# Minibinder variants against a DarT domain-containing protein

The target is a DarT domain-containing protein from Rhodobacterales.

Target sequence: MGTTLYHWTSRDAMKLILASKKLELEGTEYMAGLREGYSIADQRALDDQYNYCGRFVWFTESPSYNFSGKVKNEMALILDTDAIEVQKWHYVKKENKNNSDFMKIANENDRLAIRMEDDPYQWWVSKQPIKLEGLNYQVAMSNWLREMLENEPEGATNSKGN

Starting binder sequence: MTLKERLSKSLKAFAEAIRKEDYDRASEIATKVLNDNNASEEAVRILFDVVAESFGGKEVTLRLHLR

The two are predicted to dock like this:
């Protein structure tokens, strides 16, 4: 038996994943968000500088991805390492230890994630998009997703002009 | 006839399975609905809405096998 991996994402992204039957490569903003002062485009441009060195399909071993509910953690696609070609993020970093630009980006990404109480040692990546056709996988909706949906109309319940 | 209307019987069975925490049954229904509708974004949204409306406060996990 392999390791159970979670691809945490938004509800909207999950709809696209299921419709396209593919997990696409994402930049470092996927796991750690944006670096201070960077746009998504600027951060992705830096990630692309070294031909996919910063773009992967990202997974975590964590069955609980507890960021404020404002980031891509509404749903998870769940796969086993035996079903797909993935590597531990830590190993990918070791392979690139002499690439200073890669290491700068990777270490910034990891530091931001640790600040948000994530653990980059739990991360696994694929260097290629993953085709889902014919695979058995699970899709999870956490209590957090239900709470977010139930709390959506909170502004509407206070319509008396405050 | 909207997709939601065409799926009415399947959605009732799906909601009941979710409420009873019968996730094997729910997974079978979800897989069939999605395969019959080529996993369109509308079909996915309809199923996700039913989960949210029927969810009893536990994590819901569905097994899928899409063509």
């Amino acid at each position: 038996m392999g390791t159970t991996l979670y691809h945490w994402t938004s509800r909207d992204a999950m709809k696209l994943i299921l419709a396209s039957k593919k997990l696409e490569l994402e930049g470092t903003e996927y796991m750690a968000g944006l670096r201070e002062g960077y746009s998504i485009a600027d951060q992705r441009a830096l990630d692309d500088q070294y031909n996919y060195c910063g773009r992967f399909v990202w997974f975590t071993e964590s069955p609980s991805y507890n960021f404020s509910g404002k980031v891509k953690n509404e749903m998870a696609l769940i796969l086993d390492t035996d079903a797909i070609e993935v590597q531990k993020w830590h190993y990918v970093k070791k392979e690139n230890k002499n690439n200073s630009d890669f290491m700068k980006i990777a270490n910034e990404n990891d530091r931001l994630a640790i600040r948000m109480e994530d653990d980059p040692y739990q991360w696994w990546v694929s260097k290629q998009p993953i085709k889902l056709e014919g695979l058995n996988y699970q899709v999870a909706m956490s209590n957090w997703l239900r709470e977010m949906l139930e709390n959506e109309p909170e502004g509407a319940t206070n319509s008396k002009g405050n | 006839m909207t997709l939601k209307e065409r799926l009415s019987k399947s959605l009732k069975a799906f909601a009941e399975a979710i409420r009873k925490e019968d996730y094997d049954r729910a997974s079978e229904i979800a897989t069939k609905v999605l395969n019959d509708n080529n996993a369109s974004e509308e079909a996915v949204r309809i199923l996700f809405d039913v989960v949210a409306e029927s969810f009893g406060g536990k994590e819901v996990t569905l097994r899928l096998h899409l063509r």

None of these binders has been made or assayed, so every structure and binding effect here is a computed prediction.

## The contact face of helix 3

Should the binder edit V51S be avoided? Yes, predicted binding drops sharply against the starting design, which remains the baseline. V51, in the binder's third helix, rests against the target's M141, whereas the serine mutant has no reliably modelled placement on the target. A small polar side chain is probably a poor substitute for valine beside a greasy methionine.

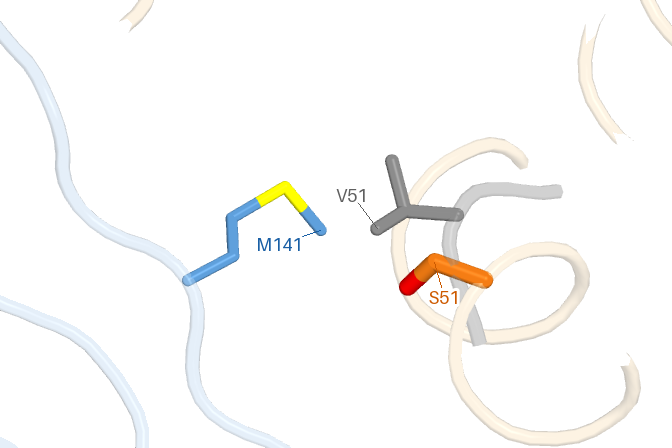
V51S is shown with the old side chain in gray, the new one in orange and the target's M141 in blue. Here and below, any dashes link polar atoms that lie close in one sampled model; only those that persist from model to model count as bonds in the text.

Does E41D compromise recognition of the target? Yes, predicted recognition suffers badly, and the edit is dropped. E41 in helix 3 lies against the target's L16, but with aspartate there is no dependable model of the complex. Both residues are acidic, which suggests that the extra carbon of glutamate supplies useful reach.

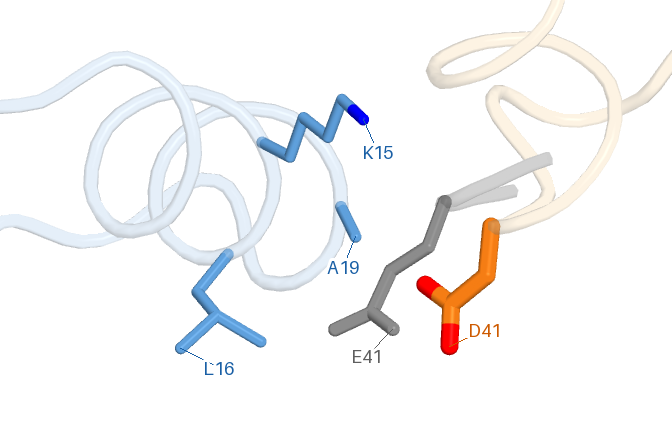
E41D is shown with the target's K15, L16 and A19.

Does R45Y leave the binder's predicted affinity intact? No, it falls steeply, so the baseline stands. R45 in helix 3 forms a hydrogen bond through its backbone to the target's R11, while the tyrosine mutant cannot be placed with confidence. Tyrosine has the same backbone, so that contact does not explain the loss; the bulky ring may fit poorly here.

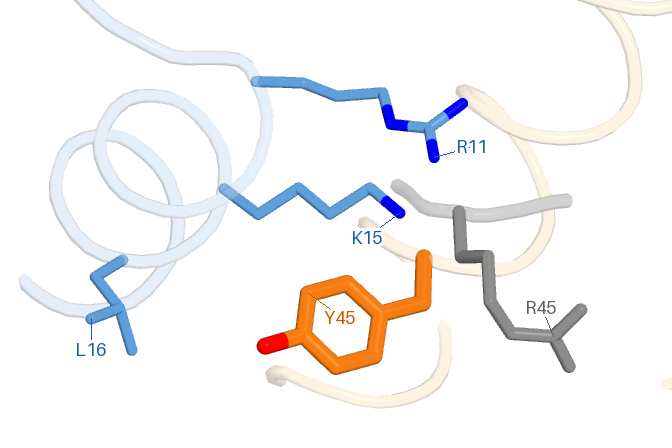
R45Y appears alongside the target's R11, K15 and L16.

Should F55A be avoided? No, it boosts predicted binding, and this mutant becomes the baseline. F55, late in helix 3, presses against the target's S142, N143 and R146, whereas the alanine holds no consistent contact in this mutant. Those target residues are polar, so removing a large nonpolar ring may relieve an awkward fit. A side chain can touch the target without helping.

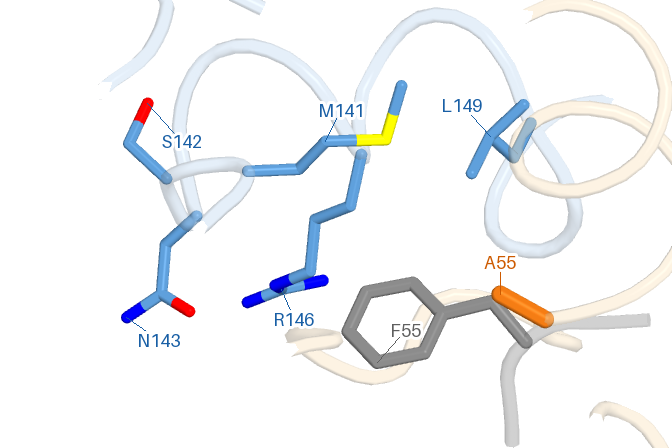
F55A is drawn with the target's M141, S142, N143, R146 and L149.

Does R45E, added to F55A, compromise recognition? No, predicted recognition improves, and the baseline now carries both edits. In the F55A design, R45 only grazes the target's R11 and K15. Glutamate forms salt bridges with both and lies along K15, which the binder's E41 now touches too. The likely reason for the gain is that attraction replaces repulsion at a positively charged patch, something the uncharged tyrosine could not offer.

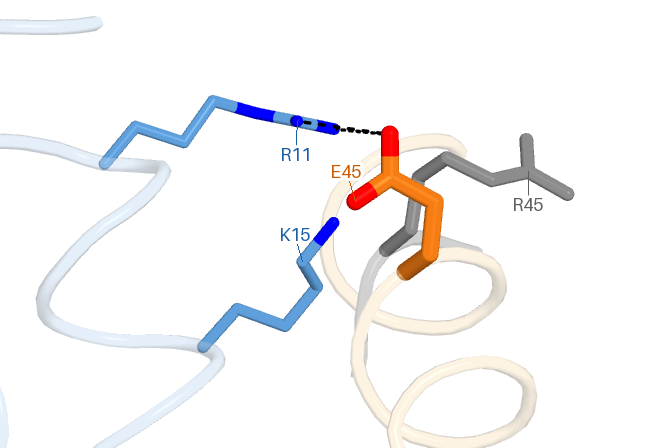
R45E is shown with the target's R11 and K15.

## The strand and the loop after it

Does H65T leave predicted affinity intact? Yes, it is about the same, and the baseline keeps histidine. H65, in the loop after the binder's strand, touches the target's G134 and N136 and forms hydrogen bonds with N136 and the backbone of L135. Threonine retains only the G134 contact. The lost bonds apparently add little, perhaps because water can satisfy the same groups.

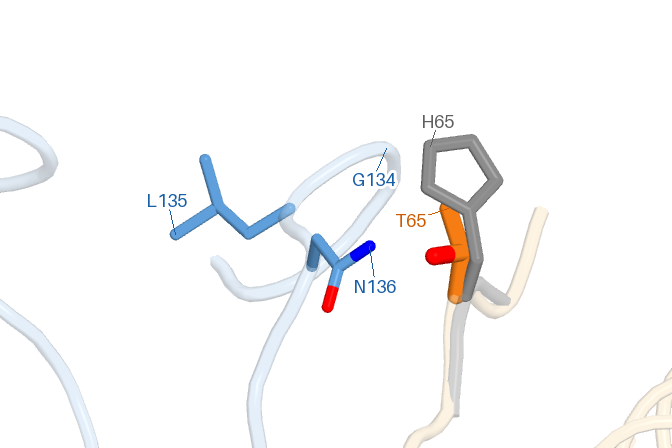
H65T appears beside the target's G134, L135 and N136.

Should L64F be avoided? Not necessarily; it is predicted to be neutral, though it is not carried forward. L64, in the strand, nestles against the target's L18 and Y137 and pairs with the Y137 backbone. Phenylalanine keeps its hold on Y137 but trades L18 for V139. Elsewhere, binder L66 meets target K21, and binder E41 leaves target K15. The site seems to accept another large hydrophobic residue.

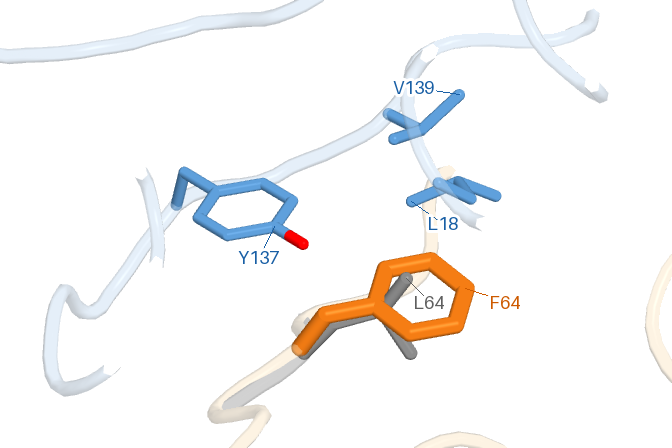
L64F is drawn with the target's L18, Y137 and V139.

## Helix 3 and the outlying loops

Does V44I compromise recognition of the target? No, modelled recognition is essentially unaffected, and valine stays. V44 in helix 3 sits against the target's K15 and L18. Isoleucine keeps both and reaches A19, while the binder's E41 loses touch with the target's L16. There appears to be room for an extra carbon, but no net benefit from it.

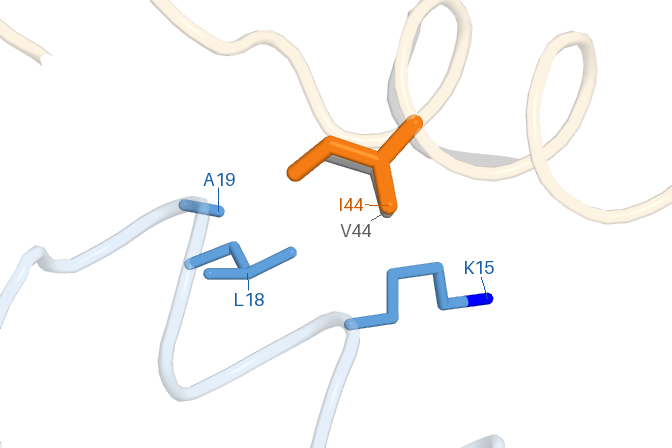
V44I is shown with the target's K15, L18 and A19.

Does A39V preserve the binder's expected affinity? Yes, it holds level, and the baseline is unchanged. A39, in the loop before helix 3, only brushes the target's L18, A19 and K21, and valine makes fuller contact with each. Why the closer packing brings no gain is not clear from the contacts.

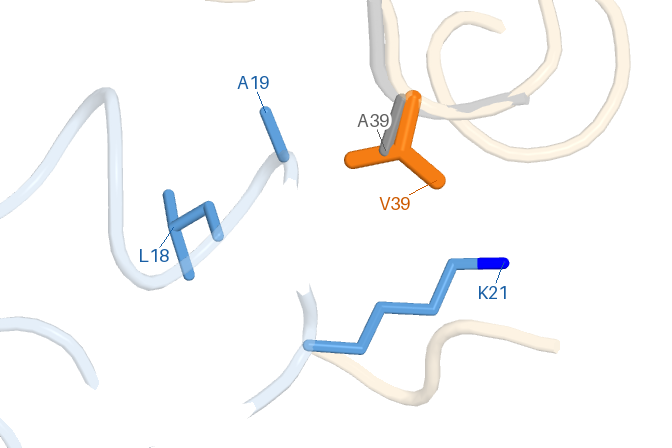
A39V appears alongside the target's L18, A19 and K21.

Is V51H an edit to avoid? Yes, predicted binding falls far below the baseline. V51 now touches the target's M141 and L145, while histidine meets M141, S142 and N143. Binder V60 loses its backbone hydrogen bond to target M141, and binder E41 and E59 part from target L16 and S142, respectively, although binder L66 gains target Y137. Together with V51S, this suggests that the position needs a compact nonpolar side chain.

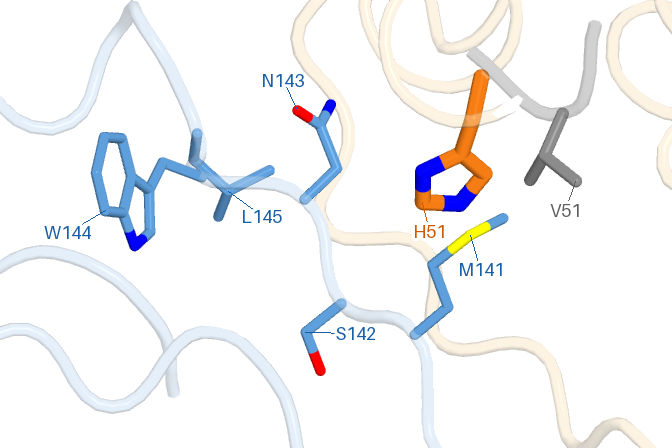
V51H is drawn with target residues M141 through L145.

Does H65L impair recognition? No, predicted recognition is much the same, and the edit is not adopted. Leucine gives up the hydrogen bonds that histidine makes to the target's L135 and N136, and simply lies against G134, L135 and N136. As with threonine, the result implies that this loop position depends little on its side-chain chemistry.

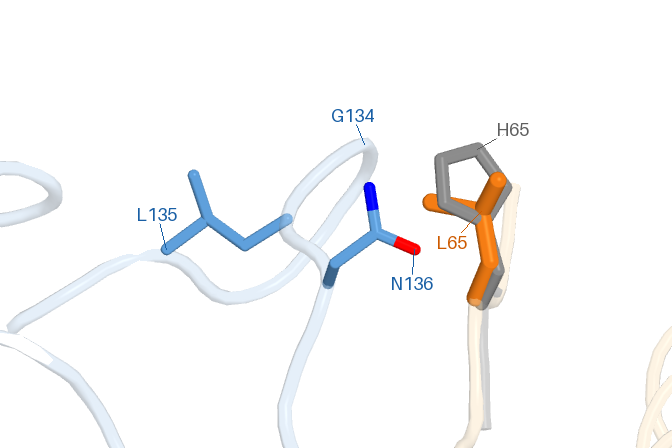
H65L is shown beside the target's G134, L135 and N136.

Does E41D leave predicted affinity intact once F55A and R45E are present? No, it drops, so glutamate stays. E41 rests on the target's K15 and L16 in this baseline, but aspartate only skims K15 and A19. The binder's E45 also loses its packing against the target's K15. The penalty is milder than on the starting design, yet both comparisons point to a need for length at this position.

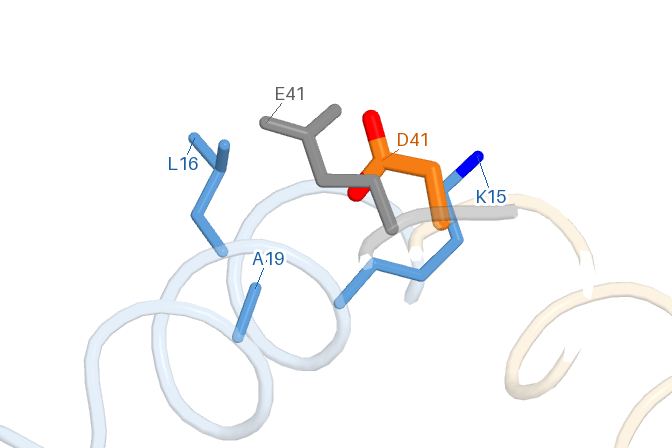
E41D appears with the target's K15, L16 and A19.

Should A39S be avoided? Not necessarily; its computed effect is neutral, and the baseline retains alanine. Where A39 makes only glancing contact with the target's L18, A19 and K21, serine forms a hydrogen bond to the L18 backbone. That bond may merely replace one to water, which would leave little net gain.

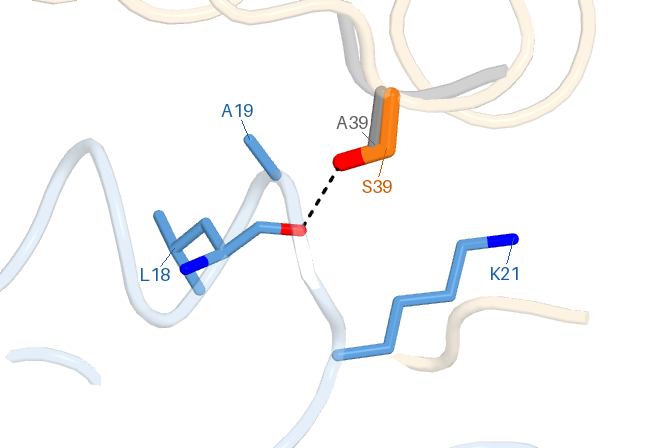
A39S is drawn with the target's L18, A19 and K21.

## The strand and the loop before it

Does V60L compromise recognition of the target? No, predicted recognition holds steady, and the baseline stands. V60, just before the strand, uses its backbone to bond with the target's M141 and S142, and it also touches L145. Leucine keeps all this and adds packing against M141. Meanwhile, binder V51 gains target W144 and binder E59 loses target S142. The preserved backbone bonds may be why either side chain serves.

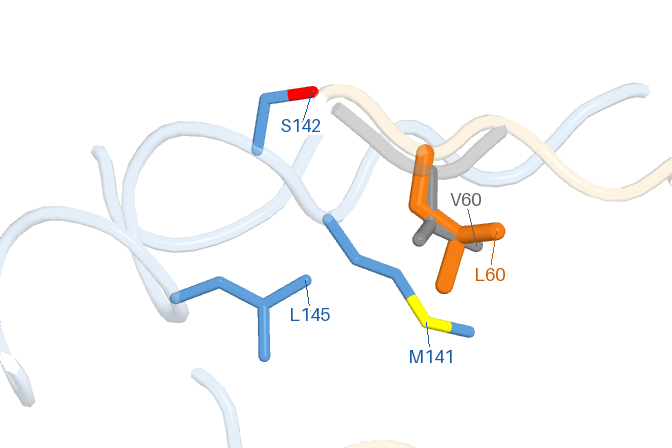
V60L is shown with the target's M141, S142 and L145.

Does L64V leave expected affinity intact? No, it drops severely, and leucine is retained. L64 reaches the target's L18 and Y137 while pairing with the Y137 backbone, but the valine mutant yields no trustworthy bound arrangement. Since phenylalanine is tolerated, valine is probably too short to fill this hydrophobic site, even though it generally suits strands.

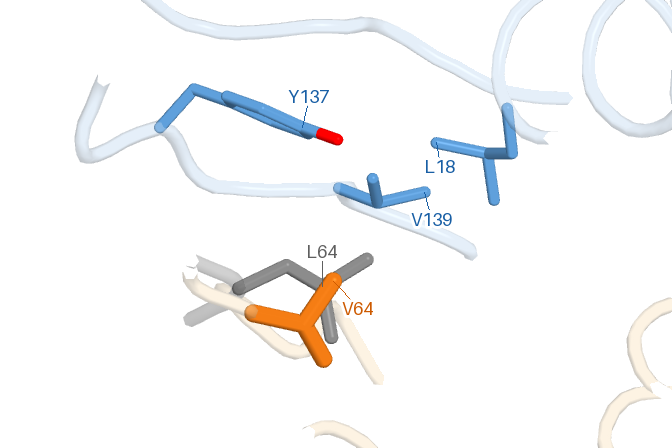
L64V is overlaid on the baseline's pose, with the target's L18, Y137 and V139.

Should L62H be avoided? Yes, predicted binding is far weaker, and the edit is discarded. L62, in the strand, shares a backbone hydrogen bond with the target's V139 and leans on M141. How the histidine mutant would sit on the target is uncertain. A polar ring likely suits the methionine poorly, echoing the edits at binder position 51.

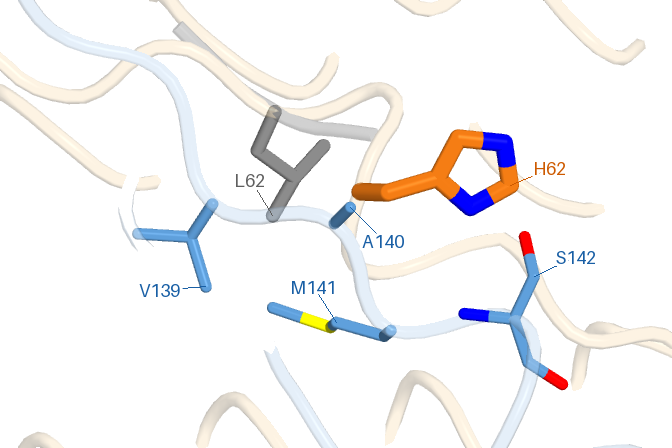
L62H is overlaid on the baseline's pose, with the target's V139, A140, M141 and S142.

Does E59T disturb recognition? No, modelled recognition hardly moves, and the baseline keeps glutamate. E59, in the loop leading to the strand, touches the target's S142, and threonine does the same. Neither the negative charge nor the longer side chain seems necessary for that contact.

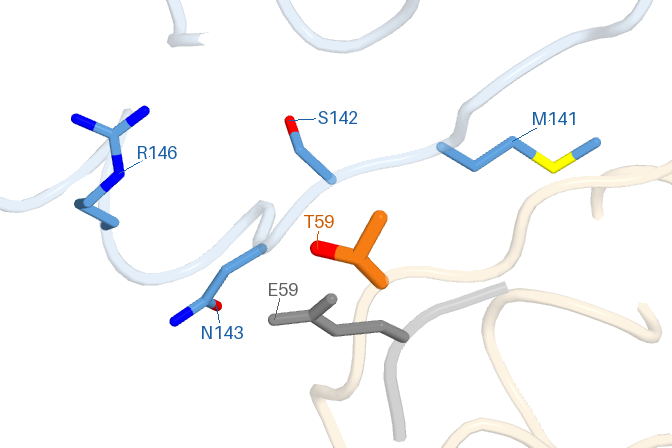
E59T appears beside the target's M141, S142, N143 and R146.

## The nonpolar middle of helix 3

Does V44F leave predicted affinity intact? No, it falls sharply, so valine stays. V44 touches the target's K15 and L18, whereas phenylalanine meets L18 and M75, and the binder shifts. Binder F48 loses target M14 and K15, and binder E41 loses target L16. New contacts from binder V51, K58 and V60 to target N143 do not make up the difference. A site that accepts isoleucine appears too tight for an aromatic ring.

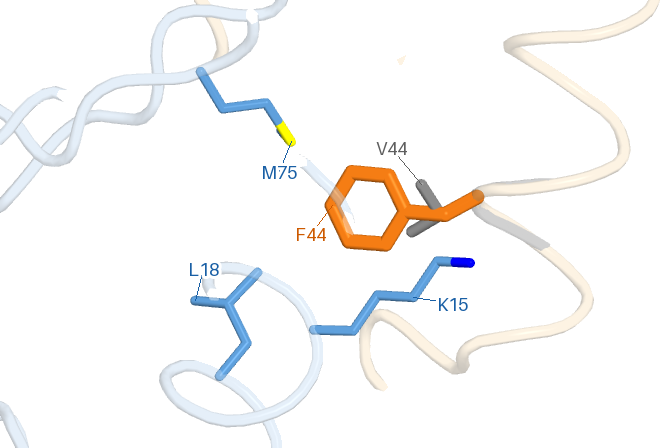
V44F is shown with the baseline binder overlaid on the mutant's pose, beside the target's K15, L18 and M75.

Should F48Y be avoided? Yes, predicted binding drops a long way, and the baseline is kept. F48 nests among the target's R11, M14, K15, L18, M75 and M141. Tyrosine keeps R11 and M141 but otherwise moves to E74 and S142, forming a hydrogen bond to the S142 backbone. The binder shifts: its L47, V60 and T61 gain contacts along target residues 141 to 143, while its E41, V44 and E45 lose packing against target L16, L18 and K15, respectively. The added hydroxyl is probably hard to bury in the original, largely nonpolar pocket.

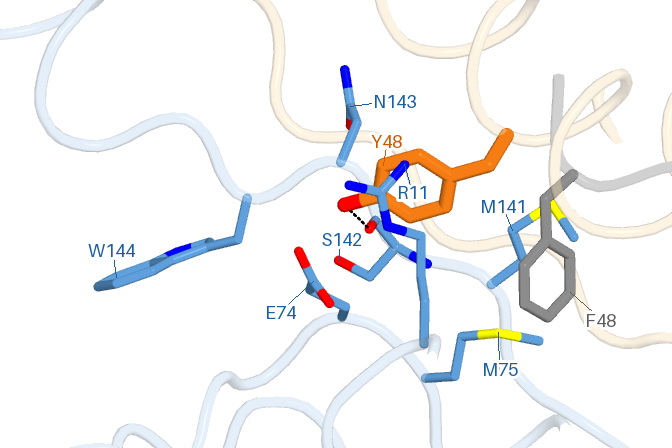
F48Y is drawn with target residues including R11, E74, M75, M141 and S142.

## The whole interface

The best design in the series carries F55A and R45E. It is predicted to bind far better than the starting design, and its interface is modelled with confidence.

Final binder sequence: MTLKERLSKSLKAFAEAIRKEDYDRASEIATKVLNDNNASEEAVEILFDVVAESAGGKEVTLRLHLR

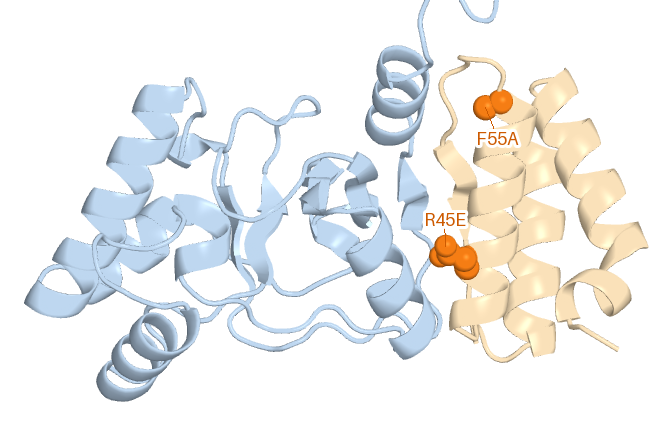
The final complex shows the target in pale blue and the binder in pale orange, with the changed side chains, E45 and A55, as orange spheres.

The predictions favor a closely fitted nonpolar core against the target's L18, M141 and their neighbors. On the binder, that means phenylalanine at 48, valine or isoleucine at 44, valine at 51, leucine at 62, and leucine or phenylalanine at 64. Alongside this core, the backbones of binder residues 60, 62, 64 and 66 pair with the target's M141, V139, Y137 and G134.

They also favor acidic residues facing the target's R11 and K15. Binder E45 and D49 form salt bridges there, although D49 is never varied, and position 41 does better with glutamate than aspartate. At binder position 55, alanine is preferred to phenylalanine, and in the final model it rests on the target's L145. Binder positions 39, 59, 60 and 65 tolerate the edits tried without clear gain.

The choices predicted to weaken binding are polar groups in the binder's core at 48, 51 or 62, aromatic bulk at 44, 45 or 55, a positive charge at 45, and a shortened side chain at 41 or 64.